A binder for this site on the DUF2383 domain-containing protein from Chitinophaga faces a mixed chemical problem: the helical surface offers aromatic and aliphatic side chains, which favor burial, beside charged ones, which need water or a polar partner. Every structure and binding outcome here is predicted by a model, not measured.

Target sequence: MQLNEKLLEALSDLVRINQDRVDGYKKAIELTEDTDLKALFQRMADESHTYIDQLNNVLLDGGGDVAQGSSVYGKLYRTWMNVKATFSGRDRQVLLSSCEYAEDATQRSYEEVLRSSTPMPYSVRELIANQKGALRGSHETVRTYRDLEKIPH

Starting binder: MPYIEIDDGVKMTAEDAERAIAAVQNGDDSYENPNTGELLDFSYPSQRYLVLFMLRILLKEIRAQ

Predicted complex (target, then binder):
Amino acid sequence: MQLNEKLLEALSDLVRINQDRVDGYKKAIELTEDTDLKALFQRMADESHTYIDQLNNVLLDGGGDVAQGSSVYGKLYRTWMNVKATFSGRDRQVLLSSCEYAEDATQRSYEEVLRSSTPMPYSVRELIANQKGALRGSHETVRTYRDLEKIPH
Amino acid sequence: MPYIEIDDGVKMTAEDAERAIAAVQNGDDSYENPNTGELLDFSYPSQRYLVLFMLRILLKEIRAQ
């Protein structure tokens, strides 16, 4: 089953975005001593590992190649996160705010693919939409963890 | 010479960041560091604004060292 080249490129972009997410949450794990955050961030990385596998299976079945590597944005984002951690004394809320920012970028990337006019089999569109929906839930979880101290007594 | 180490071990000086910013603003798809040969690939149009934002923040941090 041959997918068109624009769709193959878009799927490859989503693989790289998920690789950026894996690498970003692994970096976040290094930057915190809080065991609840380490567990949360590991679940987020595991989620994206699953999506990478699903997307690469579609790429291979569709006549493409396995996508590899992170993006330049991901490299710069991890650098920025490390710099902020250094100057904030590894503040929990600062770290979570960085992760929330990256979740926004992930959502925008998925939205752009789904808004594309490129022909897409229904099963591929459904996969991407399901991943986006689950990622939105993960984004809301990160936001909730960031905002836990906002409730007055 | 002040620098920040990028995720893959590449050292970025203020000059590197300035050249990369100019490359993104010129519409280039990549920047190759002429001294190290390292390549920054930003061919994905939807991410260009984010790359610019990150480079400008990092440049500010390098200059503050």
């Amino acid at each position: 089953m041959q997918l068109n080249e624009k769709l193959l490129e878009a799927l490859s972009d989503l693989v790289r975005i998920n690789q950026d997410r894996v690498d970003g949450y692994k970096k976040a794990i290094e930057l915190t001593e809080d065991t609840d955050l380490k567990a949360l961030f590991q679940r987020m990385a595991d989620e994206s590992h699953t999506y990478i596998d699903q997307l690469n299976n579609v790429l291979l079945d569709g006549g493409g190649d396995v996508a590899q590597g992170s993006s330049v944005y991901g490299k710069l984002y991890r650098t920025w996160m490390n710099v902020k951690a250094t100057f904030s004394g590894r503040d929990r809320q600062v770290l979570l705010s960085s992760c929330e920012y990256a979740e926004d970028a992930t959502q925008r990337s998925y939205e752009e693919v789904l808004r594309s006019s490129t022909p897409m089999p229904y099963s591929v569109r459904e996969l991407i939409a399901n991943q986006k929906g689950a990622l939105r839930g993960s984004h809301e979880t990160v936001r909730t963890y960031r905002d836990l101290e906002k409730i007055p007594h | 010479m002040p620098y920040i180490e990028i995720d893959d071990g590449v050292k970025m000086t203020a000059e590197d960041a300035e050249r990369a910013i100019a490359a993104v603003q010129n519409g280039d798809d990549s920047y190759e560091n002429p001294n190290t040969g390292e390549l920054l690939d930003f061919s994905y149009p939807s991410q260009r604004y984010l790359v610019l934002f990150m480079l400008r923040i990092l440049l500010k941090e390098i200059r503050a060292q």

Each round makes swaps in the best design so far, initially the starting binder, and is judged against it. Swapped residues always belong to the binder.

Problem: Round 1 tries F53Y+L58R. In the binder's second helix, F53 rests on target Y101, and L58 on target L76, T79 and W80. Can these positions be more polar?

Solution: Predicted affinity decreases, and the model finds no reliable pose. Burying arginine's charge in a largely nonpolar patch is a plausible cost, though the tyrosine may contribute.

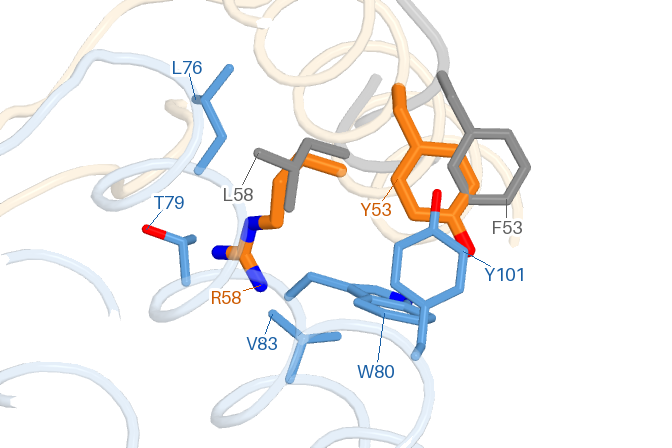
F53Y+L58R laid onto the earlier pose near target L76, W80 and Y101, with old side chains gray, new ones orange and target residues blue. These views use one predicted model apiece and draw its polar contacts as dashes; the text follows the consensus of the predictions, so the two can differ.

Problem: Round 2 tries Q47D+L50I in the same helix. Q47 grazes target I17, S71 and Y73, while L50 lies against Y73. What happens?

Solution: The variant is inferior by the score, with its placement uncertain. Either the added charge or isoleucine's branching near the backbone could disturb the fit around target Y73.

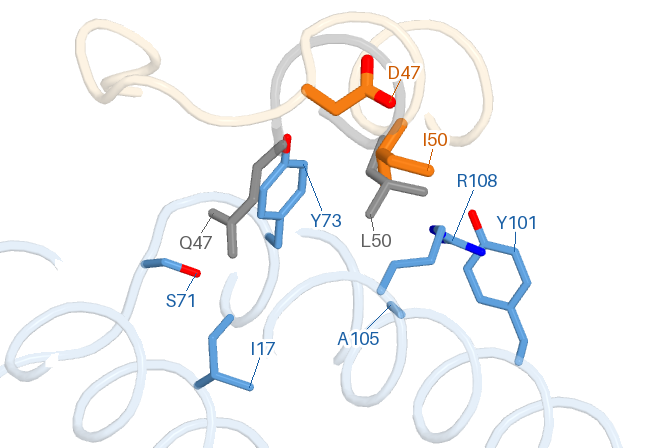
Q47D+L50I near target I17, S71 and Y73.

Problem: Round 3 tries E5G+M54F. E5, in the first strand, brushes target T79; helical M54 nestles among target Y73, L76, Y77, W80 and Y101. Does a ring suit this pocket?

Solution: Predicted affinity falls, and no dependable pose emerges. Rigid phenylalanine may fit less well than flexible methionine, and glycine may loosen the strand.

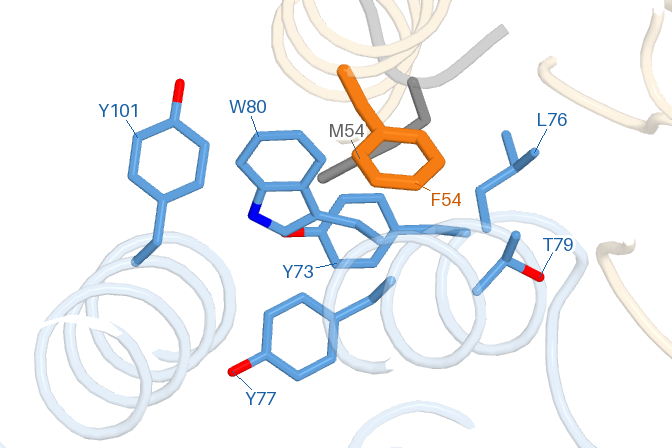
M54F among target Y73, L76, Y77, W80 and Y101.

Problem: Round 4 tries D8A+L58R. Loop residue D8 has no steady target contact, while L58 covers target L76, T79 and W80. How does this pairing fare?

Solution: By the score it is inferior, and the binder cannot be placed confidently. Sharing L58R with round 1 casts suspicion on the arginine.

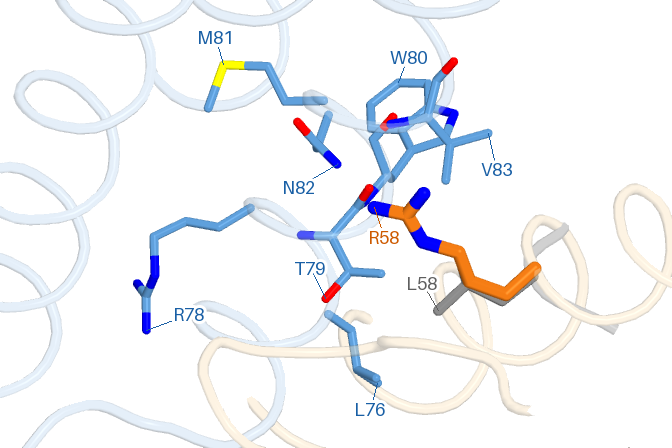
L58R laid onto the earlier pose near target L76, T79 and W80.

Problem: Round 5 tries D41A+L58Q. D41, in the fourth strand, skims target V72, and L58 meets target L76, T79 and W80. What does an uncharged amide do there?

Solution: Predicted affinity decreases, without a trustworthy pose. Losing leucine's hydrophobic surface would explain both the glutamine and arginine results, although neither is tested alone.

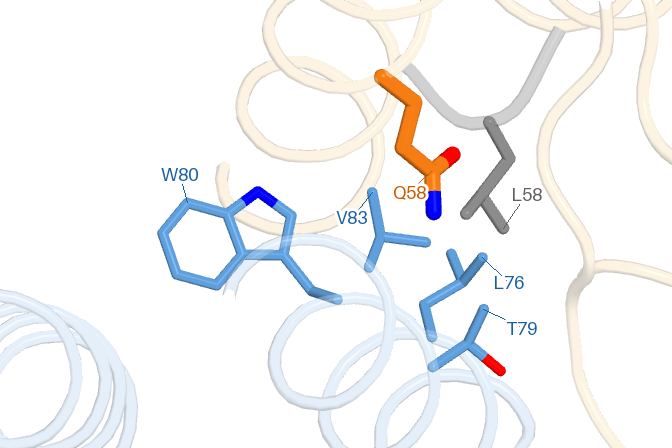
L58Q beside target L76, T79 and W80.

Problem: Round 6 tries L40R+L50F. L40, in the fourth strand, touches target V72, and L50 touches target Y73. What follows from adding a charge and a ring?

Solution: This design is inferior by the score, and its docking is unresolved. Arginine may be a poor partner for valine, or phenylalanine may not fit leucine's space.

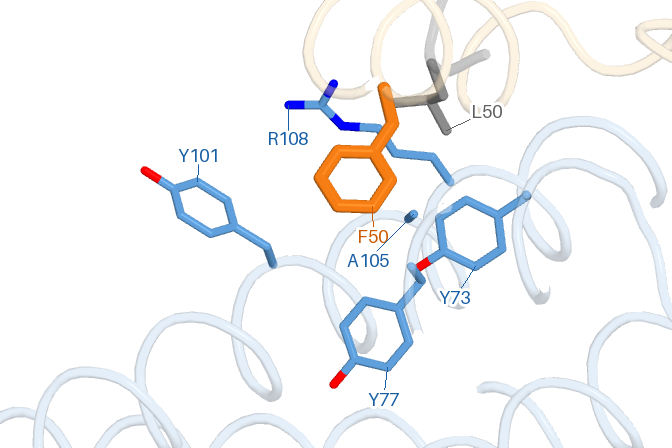
L50F near target Y73, Y77 and Y101.

Problem: Round 7 tries N35D+L40W. Loop residue N35 makes no lasting target contact, and L40 leans on target V72. How do an acid and a large aromatic fare?

Solution: Predicted affinity increases greatly, making this the best design so far, and both swaps carry forward. W40 contacts target V72 and also reaches L76, while D35 still has no steady partner. The broader hydrophobic cover is the likelier cause, though the swaps are not separated.

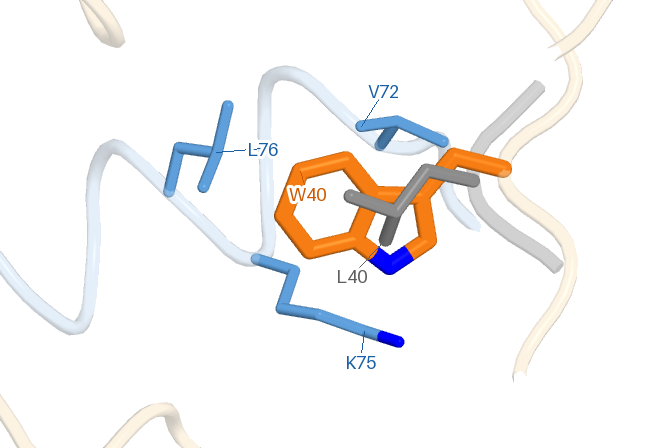
L40W beside target V72, K75 and L76.

Problem: Round 8 tries E5Q+V10A. E5 only brushes target T79, and V10, in the second strand, has no regular target contact. Do such peripheral positions matter?

Solution: The variant is superior by the score, and both swaps are kept in the new best design so far. Q5 and A10 contact the target no more than their predecessors, but binder D8 gains a backbone hydrogen bond to target K75. The intervening loop may settle differently; local contacts alone do not explain the gain.

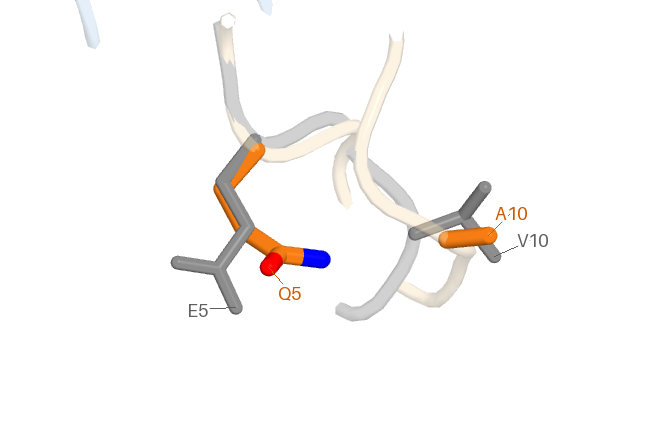
E5Q+V10A, with no target residue close enough to draw.

Problem: Round 9 tries D7Y+L50V. Loop residue D7 now forms salt bridges with target K27 and R78 and a backbone hydrogen bond to T79; L50 adjoins target Y73. What is the effect?

Solution: Predicted affinity drops sharply, leaving no credible pose. Tyrosine cannot form those salt bridges, and valine offers less surface than leucine, so both may cost something.

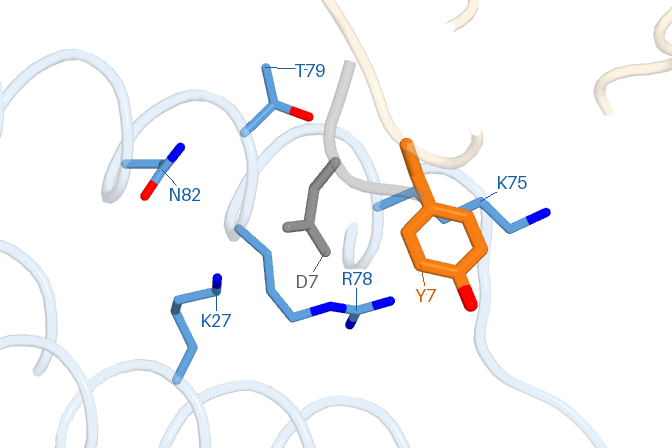
D7Y near target K27, R78 and T79.

Problem: Round 10 tries Y44E+L50V. Loop residue Y44 lies against target D13 and R16, hydrogen bonding to the latter, and L50 meets target Y73. Can an acid replace the ring?

Solution: The result is far inferior by the score, with no settled pose. Glutamate could pair with target R16, but it gives up the ring's surface and may repel D13. L50V clouds the attribution.

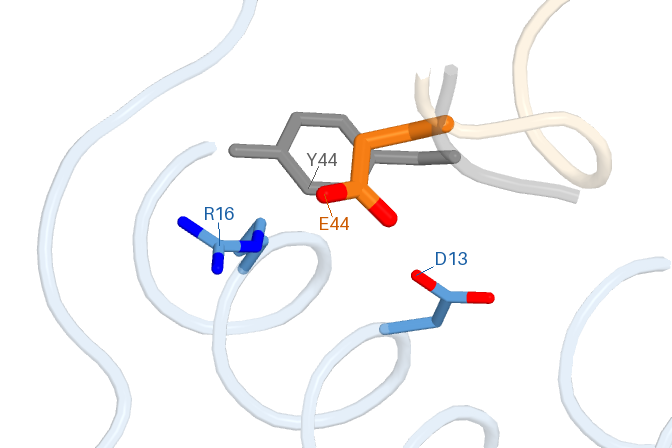
Y44E beside target D13 and R16.

Problem: Round 11 tries D7P+L50A. D7 pairs with target K27 and R78, and L50 rests against target Y73. What do proline and alanine make of these sites?

Solution: Predicted affinity decreases greatly. P7 touches target R78 and T79 without the salt bridges or backbone hydrogen bond, and A50 still meets Y73. Binder V51 gains contact with target L76, but binder L58 loses it, and binder D8 loses its bond to target K75. Weaker polar anchoring probably contributes.

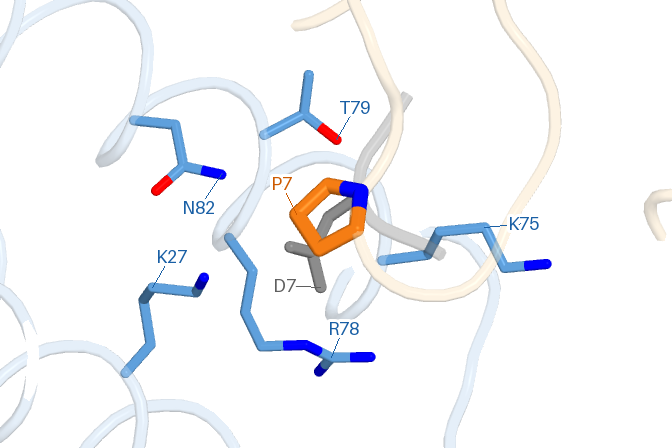
D7P near target K27, R78 and T79.

Problem: Round 12 tries F42L+L58R. Loop residue F42 lightly touches target V72, while L58 sits against target L76, T79 and W80. How does this combination compare?

Solution: It is far inferior by the score and cannot be docked with confidence. This again suggests that position 58 needs a nonpolar side chain, though F42L may also matter.

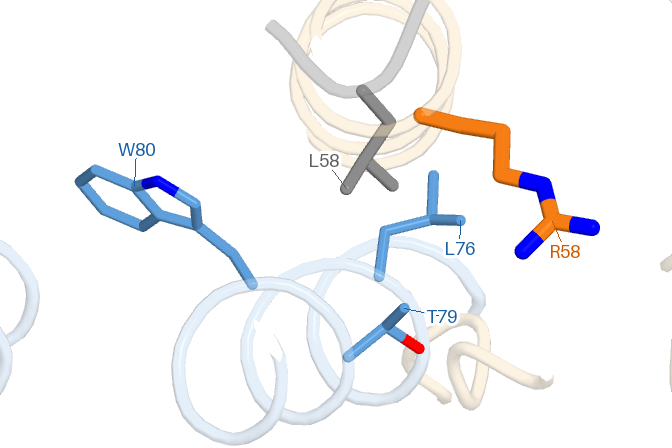
L58R laid onto the earlier pose beside target L76, T79 and W80.

Problem: Round 13 tries P45L+V51I. Loop residue P45 has no stable target contact, and helical V51 fits against target V72 and Y73. What does extra hydrocarbon do?

Solution: A large decrease in predicted affinity follows, and the pose is uncertain. Isoleucine may crowd a snug site, or losing proline may relax the loop leading into the helix.

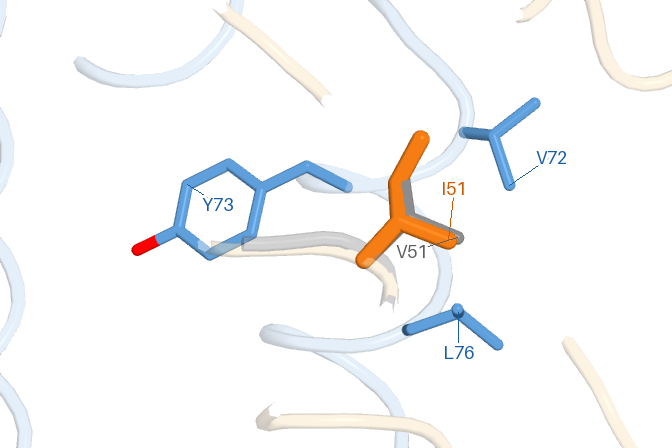
V51I laid onto the earlier pose near target V72, Y73 and L76.

Problem: Round 14 tries I6Y+L50T. I6, in the first strand, contacts target K75 and T79, and L50 contacts target Y73. How are hydroxyl-bearing replacements received?

Solution: By the score, the variant is far inferior. Y6 retains only target K75, while T50 touches Y73 and Y101. Binder D8 gains a salt bridge to target K75, but binder D7 and D8 lose their backbone hydrogen bonds, and target L76 trades binder L58 for V51. These shifts suggest a less favorable seating.

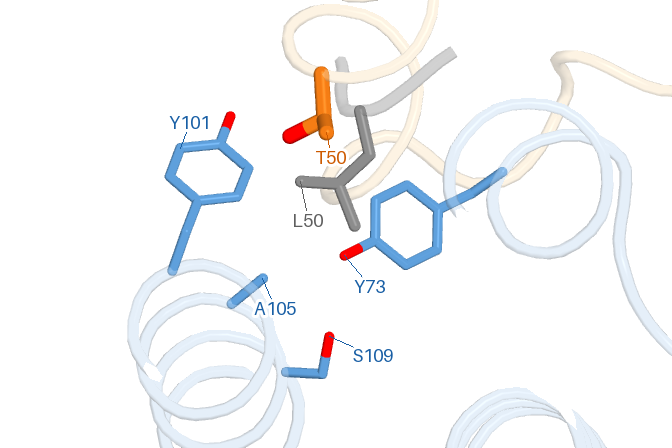
L50T near target Y73 and Y101.

Problem: Round 15 tries D8N+I57L. D8 makes a backbone hydrogen bond to target K75, and helical I57 lies on target W80. What comes of two conservative swaps?

Solution: Predicted affinity decreases. L57 still meets target W80, but N8 only grazes K75. The lost hydrogen bond is a possible cause, as is leucine's different shape.

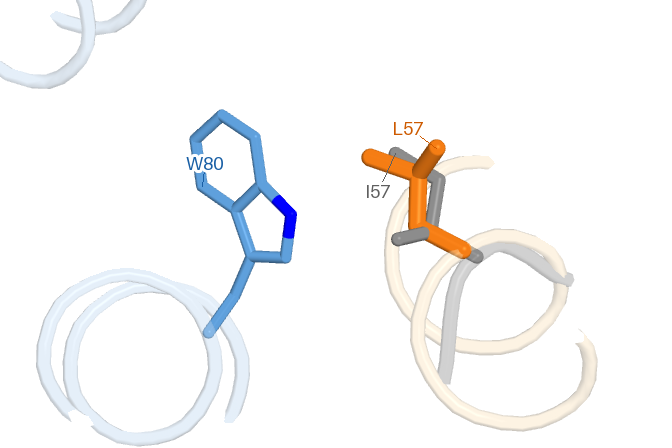
I57L against target W80.

Problem: Round 16 tries S46D+L50V. Loop residue S46 skims target D13, I17 and S109, and L50 abuts target Y73. How does a negative charge fare here?

Solution: The design is far inferior by the score. D46 presses against target E112, likely causing repulsion, while V50 touches target Y73 and Y101. Binder M54 loses target Y73, binder I6 loses target K75, and binder D8 exchanges its backbone bond to K75 for a salt bridge. Either swap could drive these shifts.

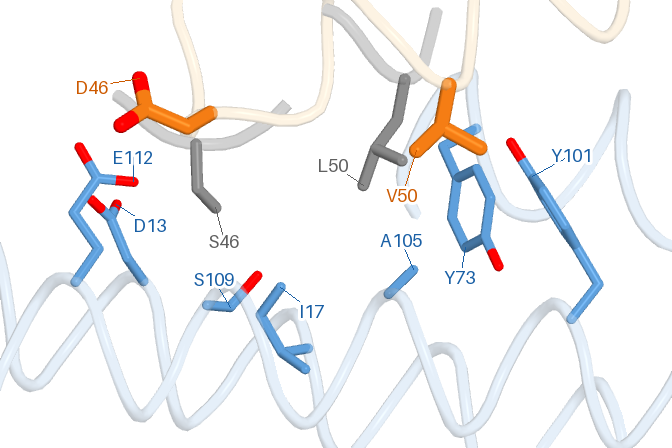
S46D+L50V near target D13, Y73, Y101 and E112.

Problem: Round 17 tries I4K+F42K. I4, in the first strand, covers target V83, and F42 brushes target V72. What happens with two lysines?

Solution: Predicted affinity falls steeply, and no convincing pose appears. Neither target valine can compensate a charge, and the binder's own fold may miss these hydrophobic residues.

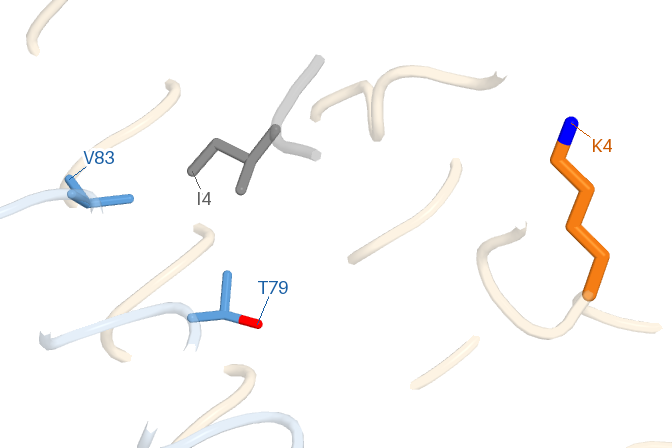
I4K laid onto the earlier pose near target T79 and V83.

Problem: Round 18 tries G9W+S46H. G9, in the second strand, just reaches target K75, and S46 grazes target D13, I17 and S109. What do rings do at these small positions?

Solution: The outcome is far inferior by the score, with no assured placement. Either ring may crowd its surroundings, and the turn preceding the strand may need glycine's flexibility.

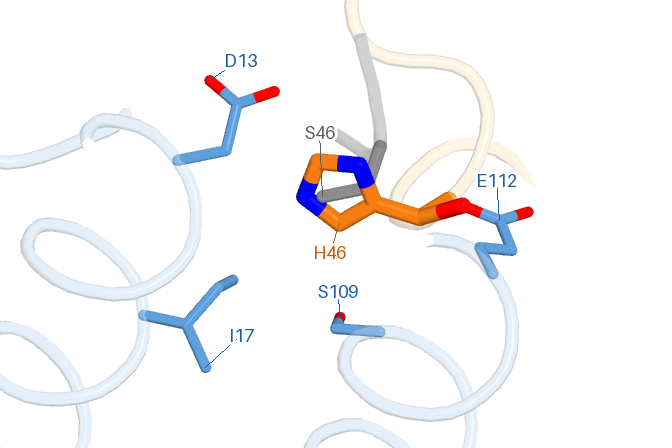
S46H near target D13, I17, S109 and E112.

The best design overall comes from round 8 and carries E5Q+V10A+N35D+L40W. It is far superior to the start by the score, and its predicted interface is confident.

Final binder: MPYIQIDDGAKMTAEDAERAIAAVQNGDDSYENPDTGELWDFSYPSQRYLVLFMLRILLKEIRAQ

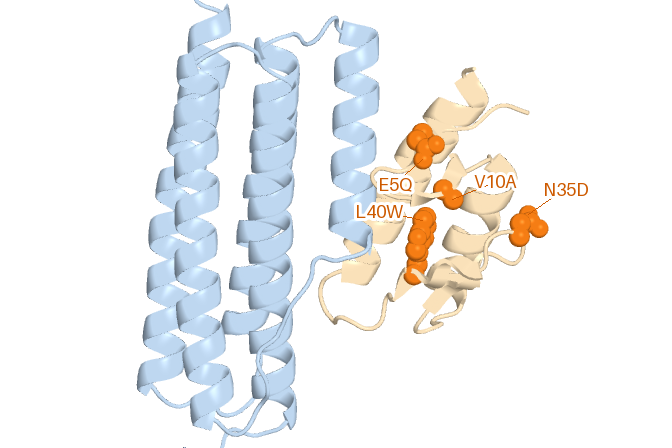
The final complex, with the target pale blue, the binder pale orange and side chains that differ from the start as orange spheres.

For this target, the predictions favor a hydrophobic helix face: binder L50, V51, F53, M54, L55, I57 and L58 covering target V72, Y73, L76, Y77, W80 and Y101, with flexible M54 central. Binder W40 extends that cover with a large ring over target V72 and L76, while aliphatic binder I4 and I6 meet target V83, K75 and T79.

Around the rim they favor matched polar partners: acidic binder D7 with target K27 and R78, binder D8 and E38 with target K75, binder Q47 with target S71, and the ring and hydroxyl of binder Y44 with target R16.

On the evidence of paired swaps, the predictions disfavor polar residues at binder position 58, reshaping L50, losing the acid at 7, lysines at 4 and 42, and an acid or ring at 46, near target E112.